# Minibinder mutations against a Klebsiella SDR family oxidoreductase

Target, a Klebsiella SDR family NAD(P)-dependent oxidoreductase, possibly a single domain: MKTFLSIGSGPGIGLDTAIRFAREGYRVILTSRNNVHLQEQVLALQSKRLPVEGRFADAANISSITTLIHDVETAT

Starting minibinder, 87 residues: MKKYKITKKQLDKFVSIMLIIAEQMTDKKEKSEFKKEILAFYGEVIEDDDDDDDDYFYFPGLVIDLPKPNGNPIAIMLEFDEDILNN

In silico complex, binder last:
């Protein structure tokens, strides 16, 4: 299964793009450093029956990004 | 596709973050190809500038596909985040 990873997910381009990839059969991983906002996005997409998950990640923190990329690479 | 209005400083910071992300990849060929796509994207944004204001650029966001010969492809998008790009 192909994976779409969004880093710094917000209400803008990332959400619309994530919906399109999910409908094409991608595993969608949304990431944000705002957990409340992230959960709202995840629940919104799950209510549309789209296969999406959320992960905390801080794009300003190199260690956070390194861990995220490694986890995504190993989970496929 | 929605475009963001950003400053040159914000664009440079965005590209810098994407290059740092590319450095986290373990495969040297994927790393090199990812960096090439980031730099090509940067060149396109600079060339496509309408010159409405020399401090601003319009950029459509970036989705980069990572081919993985022995695994599933990963598409990566970094969304513009003013808190990150202004700090």
């Amino acid at each position: 299964m192909k994976t779409f990873l969004s880093i710094g997910s917000g209400p803008g381009i990332g959400l619309d793009t994530a919906i399109r990839f999910a409908r094409e059969g991608y595993r969608v991983i949304l990431t944000s450093r705002n957990n409340v906002h992230l959960q709202e996005q995840v629940l919104a997409l799950q209510s549309k029956r789209l296969p999406v998950e959320g992960r905390f990640a801080d794009a300003a923190n190199i260690s956070s990004i390194t861990t995220l990329i490694h986890d995504v690479e190993t989970a496929t | 596709m929605k475009k963001y209005k950003i400053t040159k400083k914000q664009l440079d910071k965005f590209v810098s973050i994407m290059l740092i992300i590319a450095e986290q990849m373990t495969d040297k060929k994927e790393k090199s190809e990812f960096k090439k796509e980031i730099l090509a994207f940067y060149g396109e944004v600079i060339e496509d500038d309408d010159d409405d204001d020399d401090d601003y650029f319009y950029f459509p966001g970036l989705v980069i596909d990572l081919p993985k010969p022995n695994g599933n492809p990963i598409a990566i998008m970094l969304e513009f985040d003013e808190d990150i790009l202004n700090n």

The site centered on the target strand from Lys2 to Ile7, which paired with binder strand 4 through backbone hydrogen bonds. Target Ile13, Thr17 and Phe21 flanked one side. On the other, binder helix 1 met target Ile62, Ile65, Thr66 and Ile69, and binder Lys68 formed a salt bridge with target Glu73.

All structures were computed models, and all binding outcomes were predictions drawn from them. Each candidate was built on and compared with the baseline, the best design up to that point. Mutations always refer to the binder.

## Met25 to Leu and Met77 to Phe

Under Met25 to Leu and Met77 to Phe, predicted affinity moved upward. On strand 4, Phe77 preserved the backbone bonds to target Leu5 and Ile7 and the packing against Phe4 and Gly14, but gave up Thr17. Binder Ile76 loosened from target Leu5. In the loop, Leu25 grazed target Ile69 as well as Glu73. Neither mutation could be credited alone, and both entered the baseline.

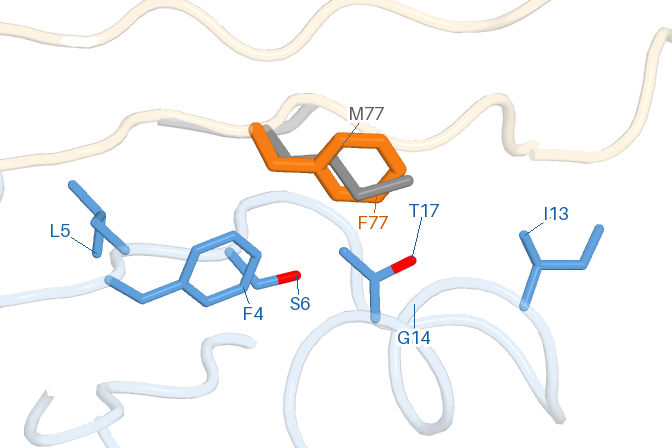
Met77 to Phe near target Phe4, Gly14 and Thr17, with the old side chain gray, the new one orange and target residues blue. In every panel, a dashed line is a polar contact in that particular model; the text counts only contacts that most of the models share.

## Ile76 to Val

In the modeled complex, Ile76 to Val was a strongly affinity-reducing change. Ile76, on strand 4, had only brushed target Leu5 and Ile7, and the candidate yielded no reliable binding arrangement. Such light contacts did not explain so large a cost for one methyl group.

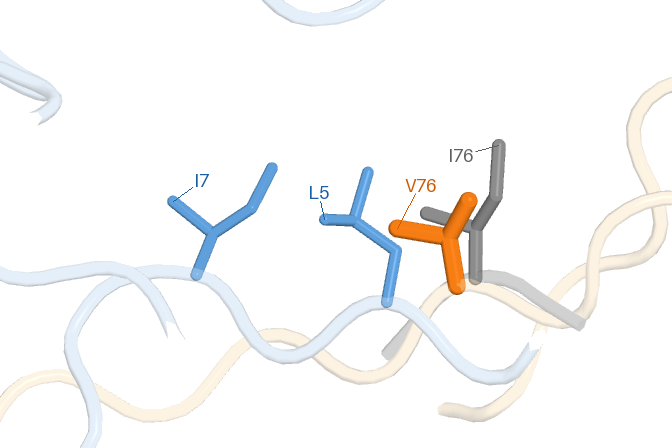
Ile76 to Val beside target Leu5 and Ile7.

## Ala75 to Tyr

The predicted effect of Ala75 to Tyr on binding was detrimental. Ala75 had sat within the paired strand, backbone-bonded to target Thr3 and Leu5, with its methyl against Phe4 and Phe21. The tyrosine candidate could not be docked with confidence, perhaps because the ring needed more room than these aromatics allowed.

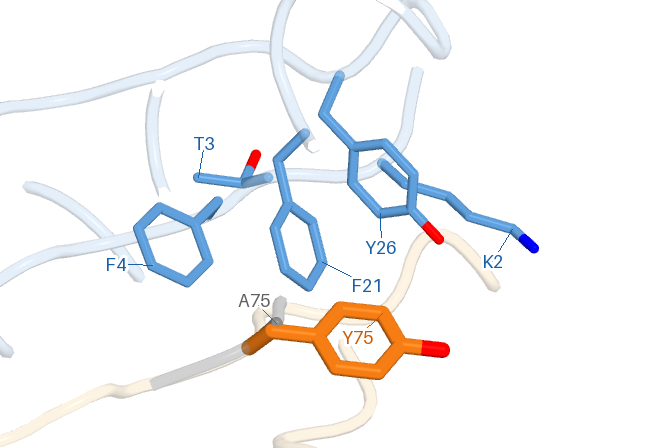
Ala75 to Tyr among target Phe4, Phe21 and Tyr26.

## Ile17 to Ser and Leu25 to Lys

Predicted affinity for the variant with Ile17 to Ser and Leu25 to Lys went down. Ile17, in helix 1, had lightly touched target Ala59 and Ile65, while Leu25 had skimmed Ile69 and Glu73. No dependable complex emerged. Polar replacements may have weakened a hydrophobic face, despite the chance to pair lysine with target Glu73.

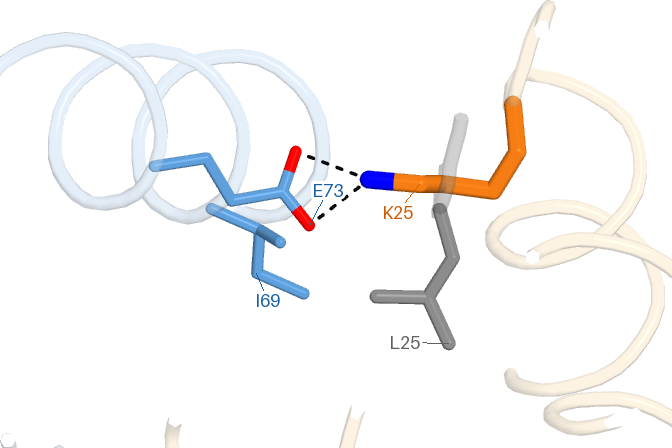
Leu25 to Lys near target Ile69 and Glu73.

## Thr26 to Ser and Asp48 to Glu

Thr26 to Ser and Asp48 to Glu were examined together, and predicted binding was enhanced. Loop residue Ser26 retained threonine's backbone hydrogen bond to target Glu73 and added a second through its hydroxyl. Position 48, in helix 2, made no lasting target contact in either form. Binder Ala75 lost its packing on target Phe4, and binder Glu79 its bond to Gly10. The new hydroxyl bond was a plausible but unproven cause. Both mutations were carried forward.

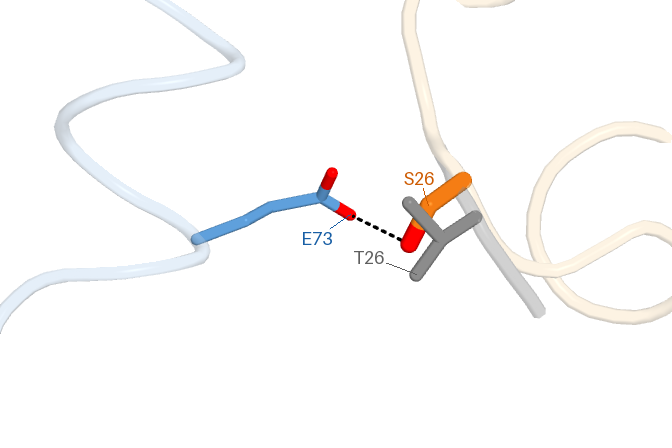
Thr26 to Ser beside target Glu73.

## Gly43 to Ala and Pro73 to Lys

The computed outcome for Gly43 to Ala with Pro73 to Lys was a wash. Position 43, in helix 2, stayed off the interface. On strand 4, Lys73 supplied the amide hydrogen that proline lacks and added a backbone bond to target Met1 alongside that to Thr3. Its packing shifted from target Lys2 to Tyr26. The baseline remained unchanged.

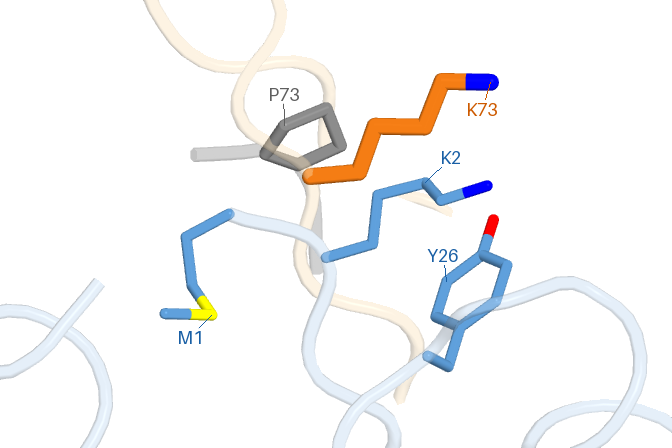
Pro73 to Lys near target Met1, Lys2 and Tyr26.

## Lys2 to Ser and Ile76 to Leu

Under Lys2 to Ser and Ile76 to Leu, predicted affinity fell sharply. Binder Lys2 had rested its long side chain on target Ile13, and Ile76 had lain loosely beside Leu5 and Ile7. The model found no convincing placement. Together with the valine result, this suggested a need for isoleucine's particular shape, although shortening Lys2 could also have contributed.

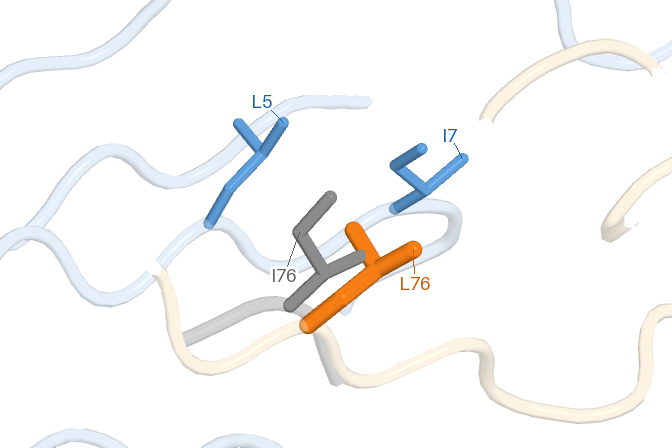
Ile76 to Leu beside target Leu5 and Ile7.

## Pro73 to Lys and Ile74 to Leu

Pro73 to Lys with Ile74 to Leu was an affinity-enhancing change in the modeled complex. Lys73 again added the backbone bond to target Met1, this time packing against both Lys2 and Tyr26. Leu74 kept target Val72 and exchanged Glu73 for Thr3, while binder Val63 and Ala75 gained contact with target Phe4. Lys73 had brought no gain alongside Ala43, which pointed to Leu74 or the combination. The pair joined the baseline.

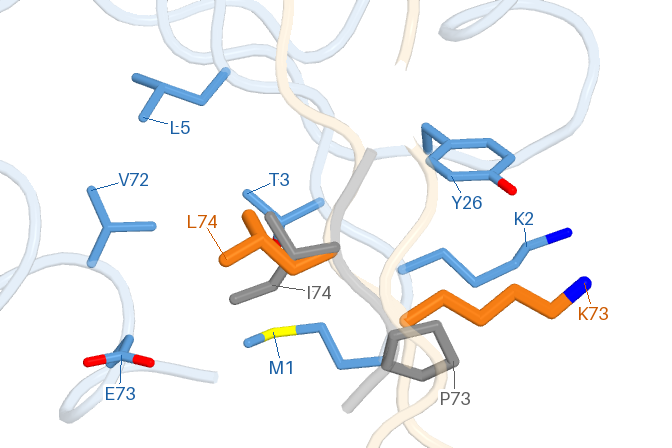
Pro73 to Lys and Ile74 to Leu near target Met1, Thr3, Tyr26 and Val72.

## Glu79 to Phe

The effect of Glu79 to Phe on modeled binding was unfavorable. In the loop after strand 4, Glu79 had lain along target Gly8 to Gly10 and hydrogen-bonded to the Gly14 backbone. Phenylalanine kept the backbone pairing with target Ile7 and reached Ile13 and Gly14, but could not make the side-chain bond. Binder Ala75 also lost target Phe21, and Phe77 lost Gly14. The exposed backbone of this glycine-rich stretch probably favored a polar partner.

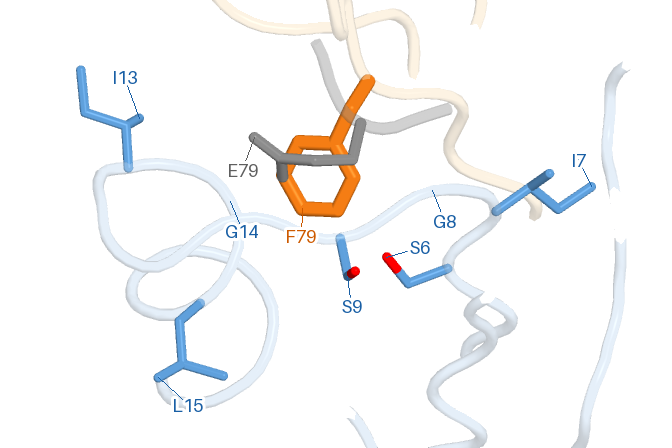
Glu79 to Phe near target Gly8, Ser9, Ile13 and Gly14.

## Asp65 to Ile

Predicted affinity for the Asp65 to Ile variant went up. On strand 3, aspartate had made only glancing contact with target Phe21 and Tyr26, whereas isoleucine packed against Phe21. Replacing a charge with a nonpolar side chain beside the ring probably outweighed the lost contact between binder Lys2 and target Ile13. This candidate became the baseline.

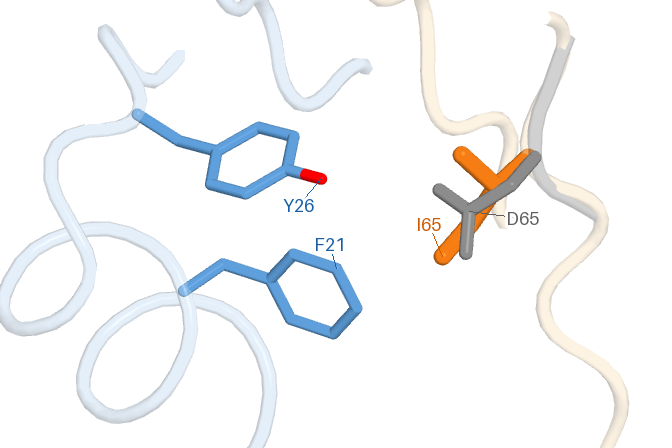
Asp65 to Ile beside target Phe21 and Tyr26.

## Tyr4 to His and Ile65 to Phe

When Tyr4 to His and Ile65 to Phe were examined, predicted binding was diminished. On strand 1, the smaller, more polar histidine lost tyrosine's packing against target Ile13. Phe65 still met target Phe21, but binder Ala75 no longer did, possibly through crowding. Either mutation could have been responsible.

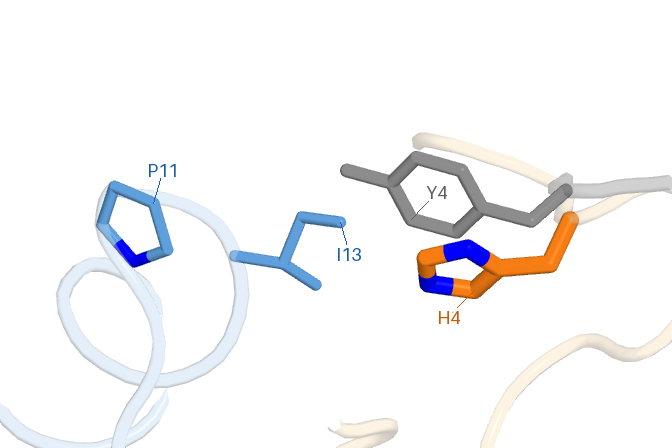
Tyr4 to His near target Pro11 and Ile13.

## Ile20 to Ala and Leu25 to Met

Against the baseline, the predicted outcome for Ile20 to Ala with Leu25 to Met was a loss. In helix 1, Ile20 had packed on target Ile62, which alanine scarcely reached. Met25 leaned on target Glu73 and no longer touched Ile69. Reduced hydrophobic cover of the target helix was a likely cause, though the two effects were not separated.

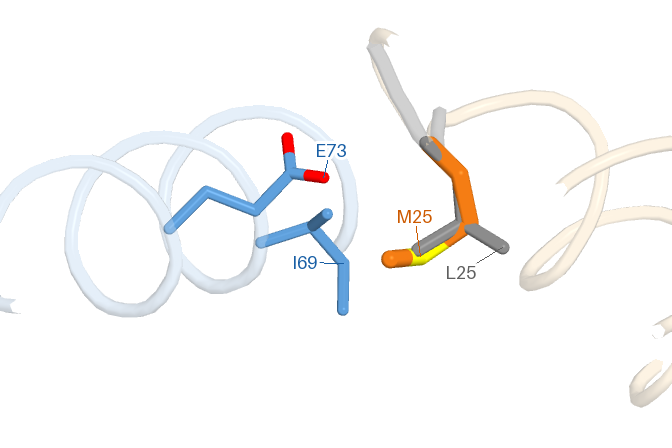
Leu25 to Met near target Ile69 and Glu73.

## Ser26 to Tyr and Leu78 to Ile

Under Ser26 to Tyr and Leu78 to Ile, computed affinity dropped steeply. Tyr26 retained the backbone bond to target Glu73 but lost the side-chain bond. On strand 4, Ile78 met target Ile7 as leucine had. Binder Tyr4, Ile21 and Gln24 lost their packing on target Ile13, Ile7 and Ile65, respectively, suggesting that added bulk or altered branching had shifted the binder.

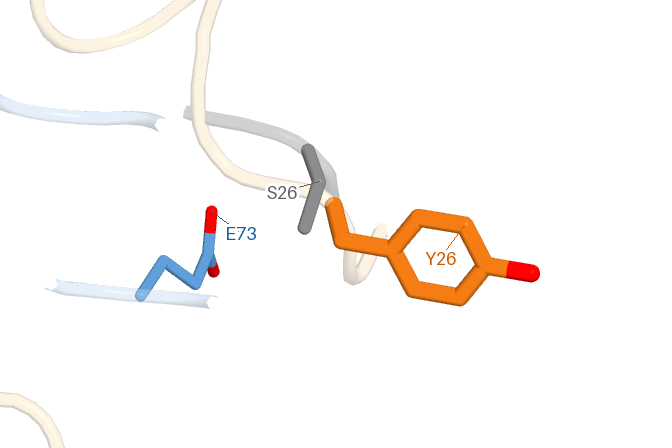
Ser26 to Tyr beside target Glu73.

## Ala75 to Leu and Phe80 to Leu

For the modeled complex, Ala75 to Leu with Phe80 to Leu was an affinity-reducing change. Leu75 kept alanine's contacts and reached target Tyr26, but binder Val63 lost target Phe4 and Phe21, and binder Ile65 lost Phe21. As with tyrosine, position 75 seemed to accommodate bulk poorly. Loop residue 80 still grazed target Gly10 and Pro11, though no longer Ser9, and its share was unknown.

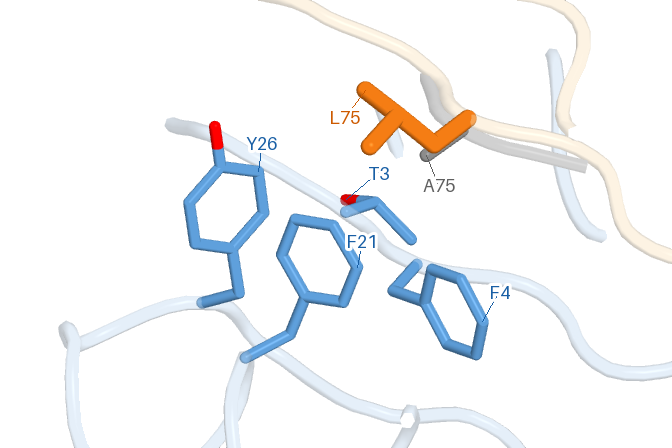
Ala75 to Leu among target Phe4, Phe21 and Tyr26.

## Pro67 to Thr

The predicted effect of Pro67 to Thr was strongly detrimental. Neither residue at this strand 3 position held a target contact. However, binder Ser26 lost both bonds to target Glu73, and Gln24 lost its packing on target Ile65. New contacts from binder Lys68 and Leu74 to target Glu73, and from Ile76 to Ile7, did not compensate. Proline's rigid ring may have held the neighboring structure in place.

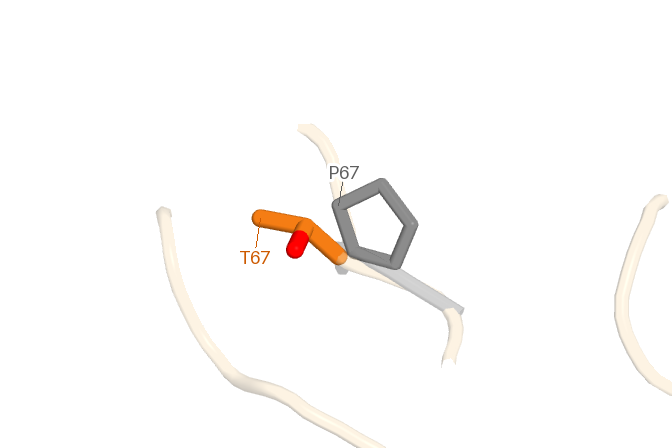
Pro67 to Thr, with no target residue near enough to draw.

## Lys73 to Pro and Phe77 to Met

Predicted affinity for the variant with Lys73 to Pro and Phe77 to Met stayed about the same. Pro73 gave up the backbone bond to target Met1, and binder Asn72 lost one to Thr76. Met77 kept target Phe4 and Gly14 while trading Ser6 and Ile13 for Thr17. Unless their effects canceled, neither replaced residue was essential here. The baseline kept Lys73 and Phe77.

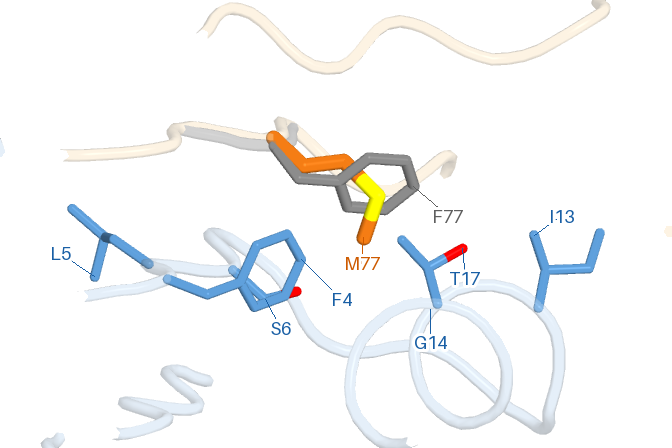
Phe77 to Met near target Phe4, Ser6, Ile13 and Thr17.

## Asn72 to Leu and Leu78 to Ala

Asn72 to Leu and Leu78 to Ala were examined jointly, and modeled binding was greatly diminished. Leu72 packed on target Thr76 but could not reproduce asparagine's hydrogen bonds to the backbones of Met1 and Thr76. Ala78 hardly reached target Ile7. Binder Ile21 gained target Ile65, but Val63 lost Phe4, and Glu79 lost Gly8 and Ser9. Both ends of strand 4 appeared less well anchored.

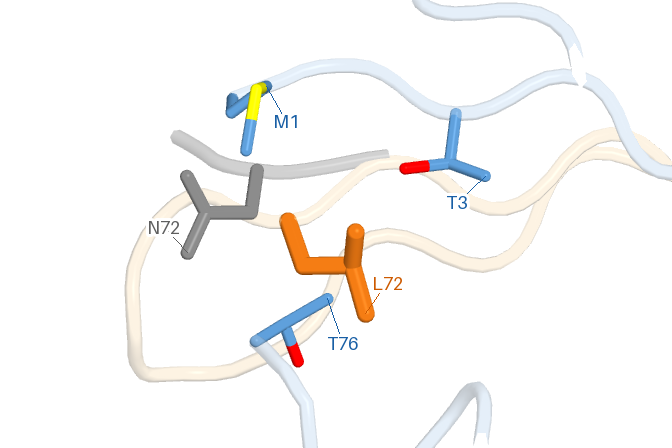
Asn72 to Leu near target Met1, Thr3 and Thr76.

## Asp83 to Thr

Relative to the baseline, the predicted outcome for Asp83 to Thr was a wash. In helix 3, both residues merely brushed target Arg33. The starting design's salt bridge had already lapsed, which may explain why removing the charge mattered little. Asp83 was retained.

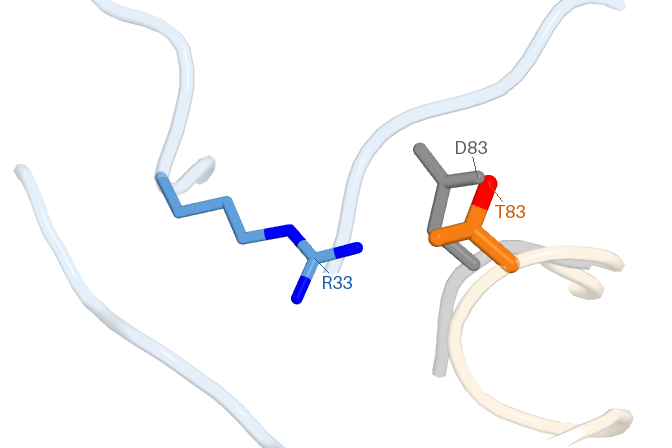
Asp83 to Thr beside target Arg33.

## Phe80 to Val

Under Phe80 to Val, predicted affinity rose substantially. Phenylalanine had skimmed target Ser9, Gly10 and Pro11, whereas valine made no sustained contact. Binder Glu79 switched its hydrogen bond from the target Gly14 backbone to Gly10, and binder Lys2 regained target Ile13 and formed a salt bridge with Asp16. The benefit appeared indirect, with the compact residue perhaps letting its neighbors settle. The mutation was kept.

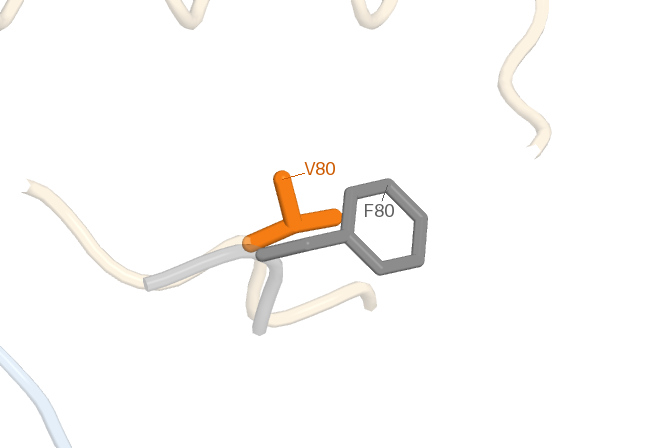
Phe80 to Val, with no target residue within drawing range.

## The resulting design

The Val80 candidate was the best overall, with a confidently modeled interface and far stronger predicted binding than the start. It carried Leu25, Ser26, Glu48, Ile65, Lys73, Leu74, Phe77 and Val80.

Final sequence: MKKYKITKKQLDKFVSIMLIIAEQLSDKKEKSEFKKEILAFYGEVIEEDDDDDDDYFYFPGLVIILPKPNGNKLAIFLEVDEDILNN

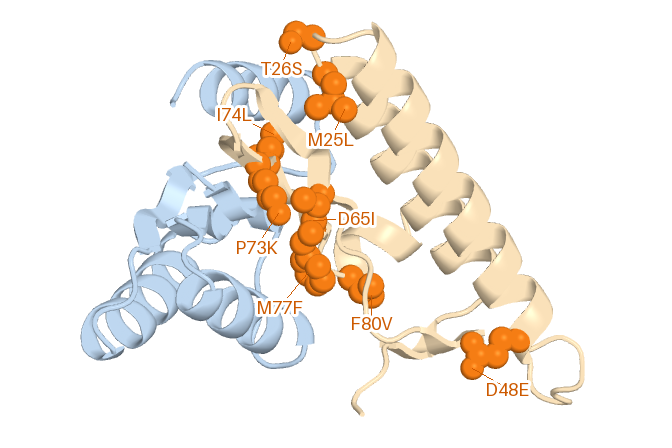
The final complex, with the target pale blue, the binder pale orange and side chains that differ from the start as orange spheres.

## What the predictions favor

The predictions favored a binder strand paired with target Met1 to Ile7. Along it, they preferred a small Ala75 facing target Phe4 and Phe21, isoleucine at 76, and leucine at 74 and 78 against target Val72 and Ile7. Lys73 with Phe77 did about as well as Pro73 with Met77. Polar Asn72 and Glu79 bonded to exposed target backbone at either end.

Around this strand, the models favored nonpolar cover from binder Ile65 on target Phe21, Tyr4 on Ile13, and Ile20 and Ile21 on Ile62 and Ile69. Target Glu73 was paired with binder Ser26 and Lys68, and target Asp16 with binder Lys2. Several of these preferences rested on paired mutations or contacts alone and were less certain.

The predictions argued against bulk at binder position 75, an aromatic at 79, and shortening or polar replacement of the hydrophobic anchors. Away from direct contact, they favored keeping Pro67 and choosing compact valine over phenylalanine at 80.